# Designing a minibinder for a Novosphingobium antitoxin-family protein

The target is the antitoxin Xre/MbcA/ParS toxin-binding domain-containing protein from Novosphingobium.

Target sequence: MSADEQDDAQPKRPFFRSRANTPKLPQDRAKRQGRVTSLAFSLLGGRDPAIDFLNTFNASLGGRPLDVAMADEEGLGQVMSAIRLLAMPPHGAKQ

Starting binder sequence: NNKDKDKDKDKDKEIEKNLKIFKEVALKDAKELIPNPDEKLLKEIKDFIEIQAKIFKAWLKSQ

All structures and binding outcomes here are computed predictions, not experimental measurements.

## The ends of the first helix

The first variant makes the change A30F in the binder's first helix. The starting design cannot be placed reliably on the target, so A30 has no contacts to describe. The variant is expected to be a much stronger binder and becomes the current lead. The complex now takes a defined shape, with binder F30 against target S38 and F41. The ring probably gives the binder an anchor on target F41 that alanine's methyl group is too short to provide.

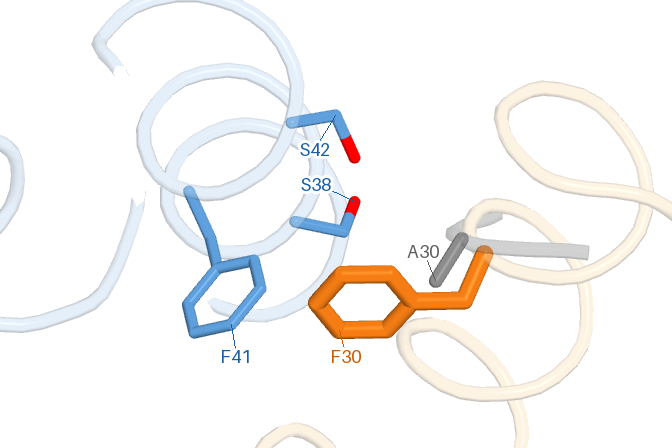
A30F near target S38, F41 and S42, with the old side chain in gray, the new one in orange and the target's residues in blue. Each close-up shows one of several predicted models, with close polar atoms joined by dashes; the text goes by what most predictions agree on, which may be fewer bonds.

Earlier in the same helix, N18L replaces an asparagine that rests on target P26 and hydrogen-bonds to the backbone of Q27. This change is expected to reduce affinity, and N18 stays. Leucine touches both target residues but has no polar group to make the hydrogen bond, which is the likely cost.

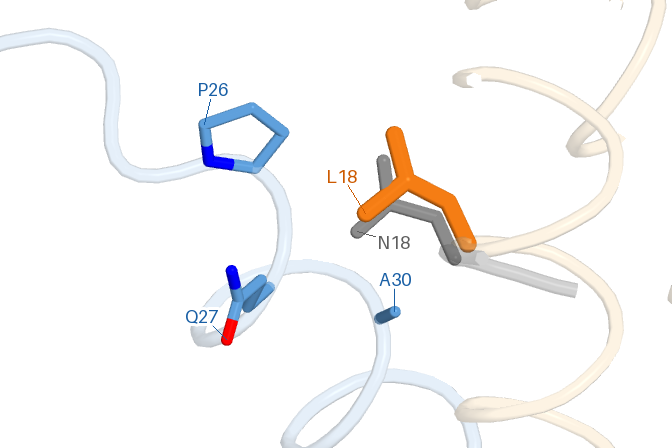
N18L beside target P26, Q27 and A30.

## The second helix and the connecting loop

L41V shortens a leucine in the binder's second helix that contacts target F41. It is predicted to be tolerated, without a gain, so the current lead keeps leucine. Valine makes no consistent contact with the target, and binder D29 loses its contact with target R35. Leucine's own contact with the ring seems to contribute little.

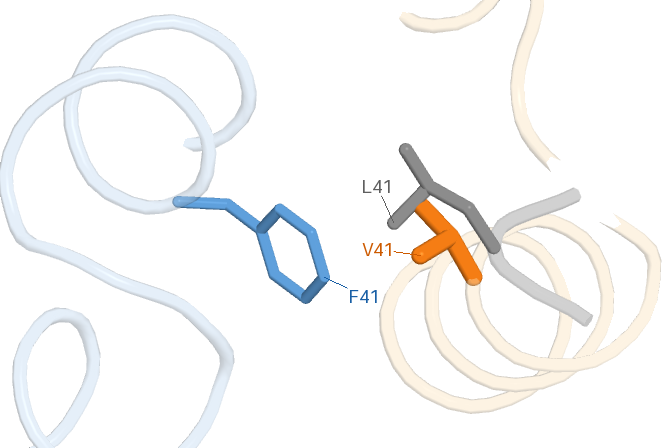
Binder change L41V next to target F41.

Binder I51 only grazes target R47, and the next variant changes it to threonine. I51T is expected to be a weaker binder and is set aside. Threonine has no lasting target contact. So faint a contact hardly explains the loss, though the smaller, more polar residue may also support the binder's own packing less well.

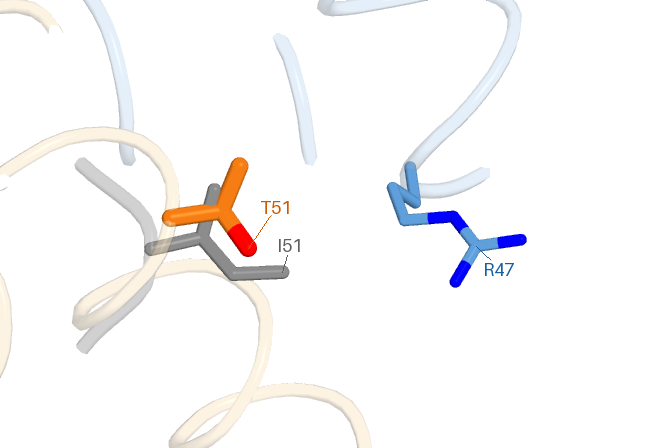
Binder change I51T near target R47.

In the loop between the binder's helices, I34V trims a side chain that lies against target S42. Predicted affinity is essentially unchanged, and I34 is retained. Valine just brushes S42. Binder A26 and F30 gain backbone hydrogen bonds with target S38, while F30 loses its packing against S38 and Q52 loses its packing against T37. These small exchanges may simply cancel.

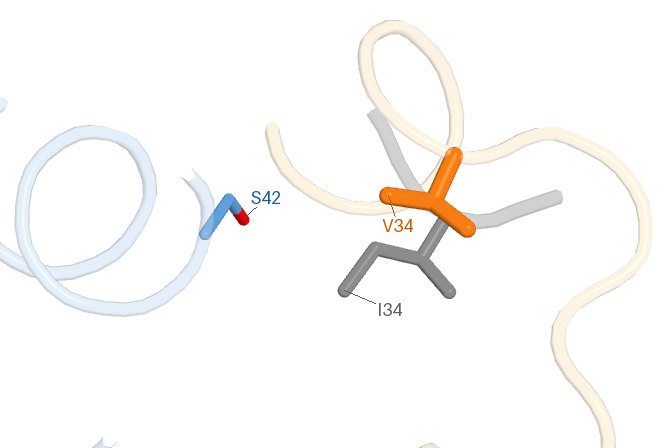
I34V in the binder's loop, beside target S42.

## The face from target P26 to S42

V25P and F56A arrive together. Binder V25 sits against target K31, G34 and R35, while F56, on the second helix, covers target A30 and Q33. The pair is predicted to be severely damaging and is dropped. The model no longer settles on a dependable complex. Proline can disrupt a helix, and alanine removes a broad aromatic surface, so either change could be responsible.

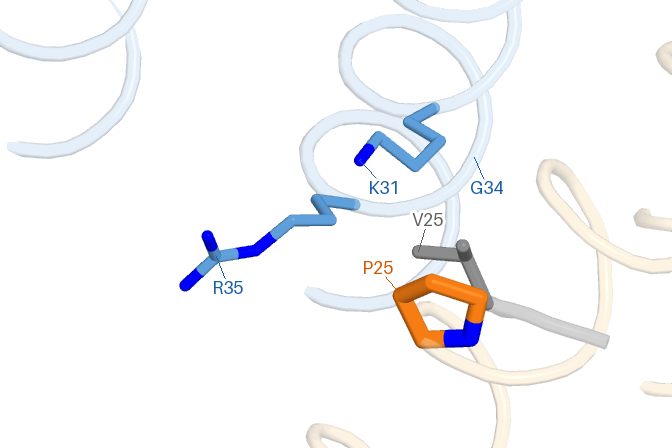
Binder position 25, the site of V25P, with target K31, G34 and R35.

F30I exchanges the binder ring that meets target S38 and F41 for a branched aliphatic side chain. It is expected to reduce affinity sharply, and the current lead keeps F30. Isoleucine still reaches both residues, and binder N18, F22 and I34 even gain contacts, with target A30, T37 and F41 respectively. However, N18 loses its hydrogen bond to Q27, and D29 parts from R35. Taken with the alanine of the starting design, this suggests that hydrophobicity alone is insufficient and that the size and flat shape of phenylalanine help seat the whole helix.

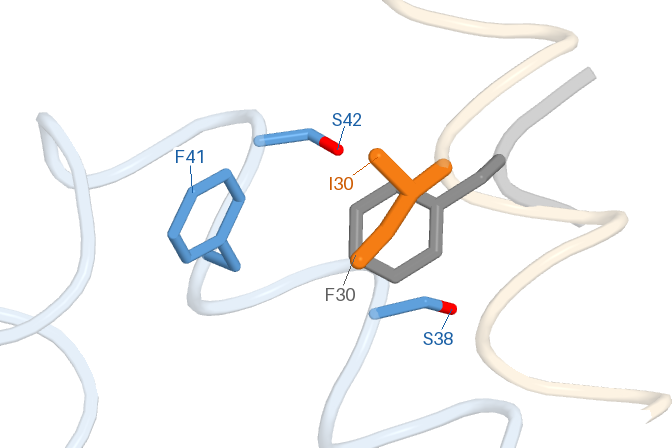
F30I facing target S38, F41 and S42.

Another variant combines L41E with F56Y, altering the binder leucine on target F41 and the ring on target A30 and Q33. It is expected to be a far weaker binder, and neither change is kept. Glutamate makes no stable target contact. Tyrosine preserves the old ring's contacts and adds a hydrogen bond to the backbone of target P26. Elsewhere, binder L33 meets target S38, I34 and E44 meet F41, and V25 leaves R35. A charge in place of a hydrophobic residue is a plausible culprit, but the tyrosine cannot be cleared, since neither change is tested alone.

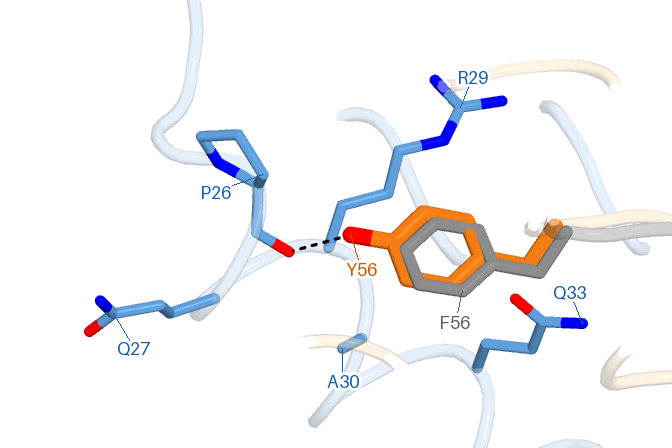
F56Y with target P26, Q27, R29, A30 and Q33, the old binder laid onto the new pose.

F22M puts a flexible side chain where a binder ring lies across target A30, Q33 and G34. The change is predicted to be advantageous, and this variant, carrying F30 and M22, becomes the current lead. Methionine keeps those contacts and also reaches target T37. Binder A26 and F30 gain backbone hydrogen bonds with S38, although packing is lost between D29 and R35, F30 and S38, and I34 and S42. Methionine probably follows the shallow surface around target A30 and G34 better than a rigid ring does. The S38 bonds are unlikely to be the whole reason, because they also appear with I34V, where there is no predicted gain.

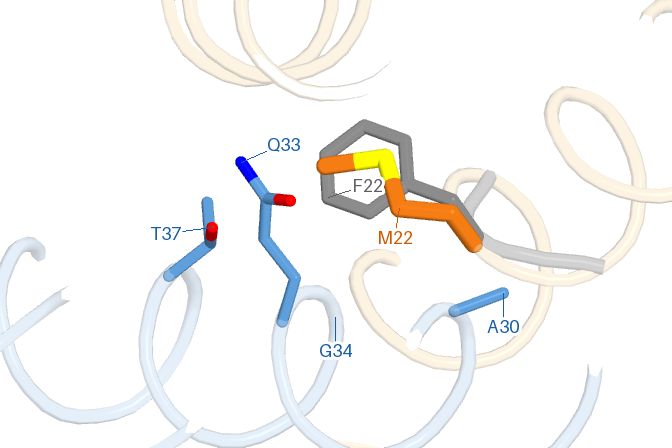
F22M over target A30, Q33, G34 and T37.

V25A and L33V together shrink two residues of the binder's first helix, V25 against target K31, G34 and R35, and L33 against L39 and S42. The combination is expected to reduce affinity greatly and is discarded. A25 only skims its three neighbors, and V33 keeps S42 but no longer reaches L39. Binder D29 regains R35, while I51 loses R47 and Q52 loses a hydrogen bond to Q33. Thinner hydrophobic coverage along the target helix is the likely cause, though the two changes' shares cannot be separated.

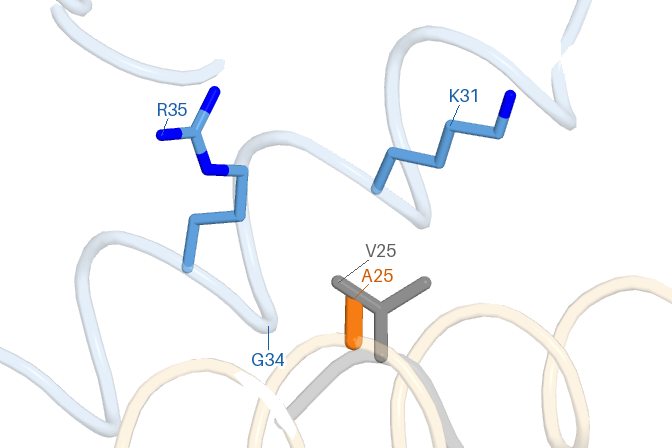
V25A opposite target K31, G34 and R35.

## Toward target L66 and F41

N2L is paired with Q52M. Binder N2 has no regular contact with the target, whereas Q52 rests on target T37 and hydrogen-bonds to Q33 through both side chain and backbone. Together the changes are expected to enhance affinity, and both join F30 and M22 in the current lead. L2 remains away from the interface. M52 gives up the side-chain hydrogen bond, keeps the backbone bond and the T37 contact, and extends to target L66. That hydrophobic contact is an attractive explanation, but no variant isolates Q52M from N2L.

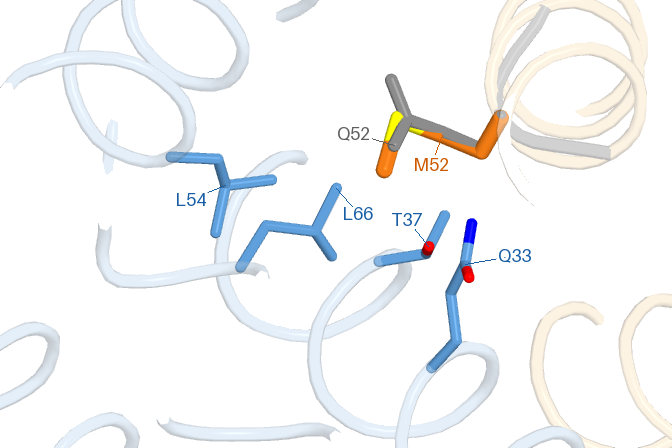
Q52M among target Q33, T37, L54 and L66, the old binder laid onto the new pose.

E44R reverses the charge of a binder residue that makes only glancing contact with target F41. The model predicts it to be tolerated but no better, so E44 remains. Arginine lies more fully against the ring, yet the position appears too peripheral for either that contact or the charge to matter much.

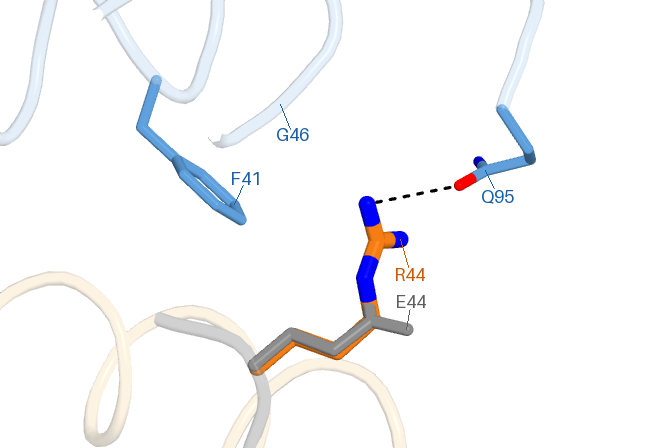
E44R near target F41, G46 and Q95.

## Along target Q27 to S38

I21V removes a methyl group from a binder residue touching target Q27, A30 and K31. No real shift in affinity is expected, and the current lead stands. Valine reaches the same residues, which suggests that the extra carbon is dispensable.

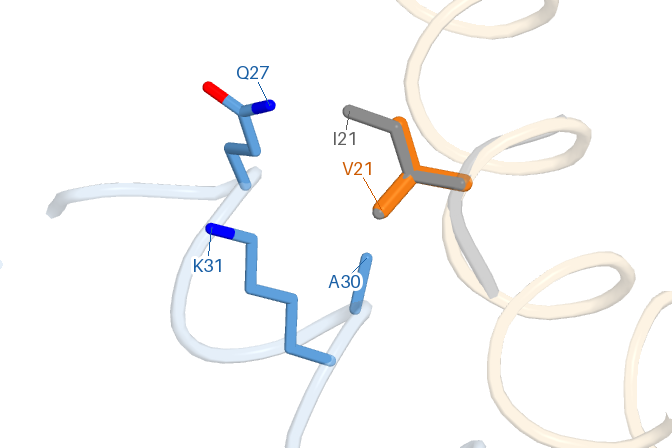
I21V against target Q27, A30 and K31.

Binder A26 sits close to target G34 and T37 and makes a backbone hydrogen bond with S38. Changing it to proline, A26P, is predicted to be highly damaging, and alanine is kept. Proline holds the same contacts, but binder M22 loses target T37 and V25 loses K31, while E44 gains F41 and F56 gains target P26. The local contacts do not explain a loss this large. More likely, proline, which lacks the backbone NH needed within a helix, strains the segment that presents M22, V25 and F30.

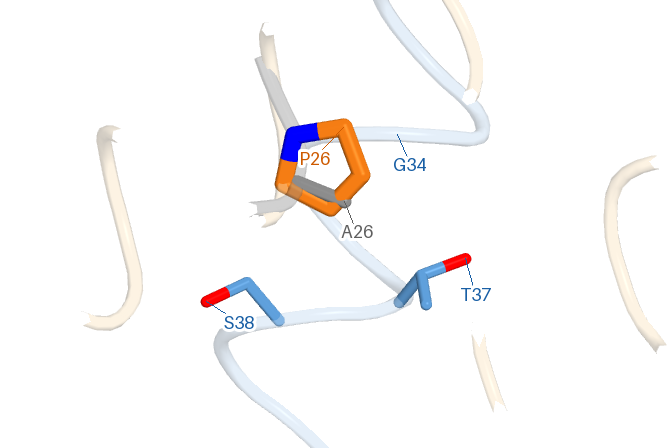
A26P by target G34, T37 and S38, the old binder laid onto the new pose.

## The second helix, from target F41 to R29

L41F enlarges the binder leucine that contacts target F41. The result is expected to be a much weaker binder, so L41 stays. The new ring still touches target F41, but binder F30 loses its backbone hydrogen bond with S38. Since valine is tolerated here, crowding is a reasonable inference: another ring may disturb the arrangement around binder F30.

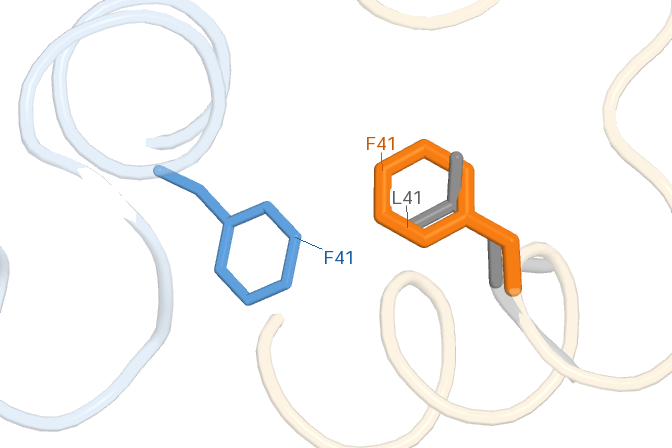
Binder change L41F beside target F41.

W59Y swaps aromatic residues where the binder leans on target R29. It is predicted to be neutral and is not carried forward. Tyrosine keeps that contact, adds a hydrogen bond to R29 and reaches target M70. Binder F30 trades its backbone bond with S38 for packing there, L33 also meets S38, and I34 meets S42. Either ring seems adequate, and the new contacts bring no net predicted benefit.

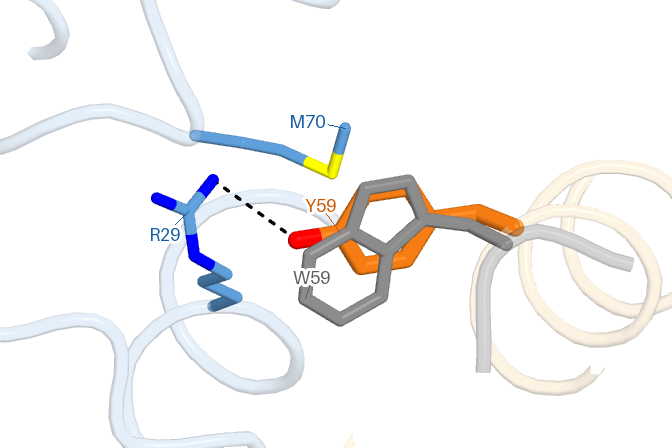
W59Y with target R29 and M70.

I55L changes the branching of a binder residue that lightly brushes target L66. Affinity is expected to stay about level, and I55 is retained. Leucine grazes both Q33 and L66, probably too loosely for its shape to matter.

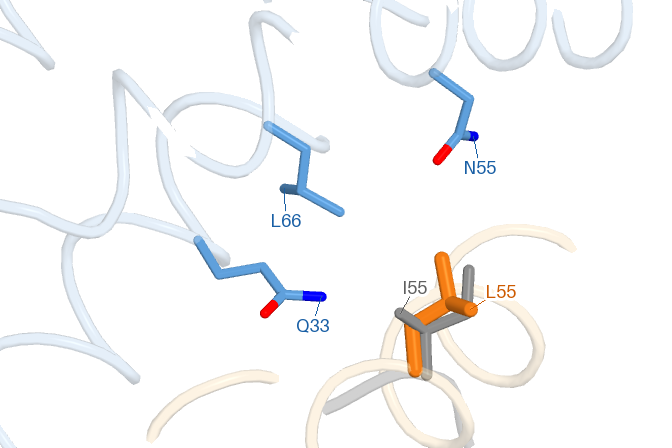
I55L near target Q33, N55 and L66.

## The resulting design

The best design overall is the current lead, with N2L, F22M, A30F and Q52M. It is expected to be a far stronger binder than the start, and its interface is modelled with confidence.

Final binder sequence: NLKDKDKDKDKDKEIEKNLKIMKEVALKDFKELIPNPDEKLLKEIKDFIEIMAKIFKAWLKSQ

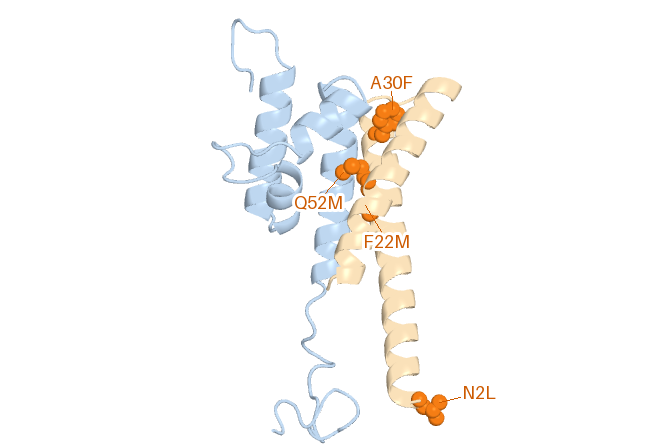
The whole final complex, with the target in pale blue, the binder in pale orange and the side chains that differ from the start as orange spheres.

## What this target wants

The predictions favor two binder helices laying mostly hydrophobic side chains along the target's helical surface from P26 to S42. The clearest preference is for phenylalanine at binder position 30, against target F41, where alanine and isoleucine both fare much worse. Along that helix, the favored pattern is flexible M22 over target A30 to T37, small A26 close to G34, and V25 and L33 left at full size. Polar contacts frame this strip: binder N18 hydrogen-bonds to the Q27 backbone, and D29, never varied, forms a salt bridge with R35.

On the second helix, the predictions favor a modest aliphatic residue at binder position 41 and isoleucine over threonine at 51. Binder M52 reaches target L66 and F56 spans R29, A30, Q33 and M70, though both are tested only in paired changes. Binder F48 contacts target T37, F41, R47, A50 and I51 and looks central, but is untested. Conservative changes at binder positions 21, 34, 55 and 59, and even charge reversal at 44, make little predicted difference.

The models argue against proline in the first helix's binding face, shrinking V25 and L33 together, giving up N18's hydrogen bond, and placing a bulky ring, or possibly a charge, at binder position 41.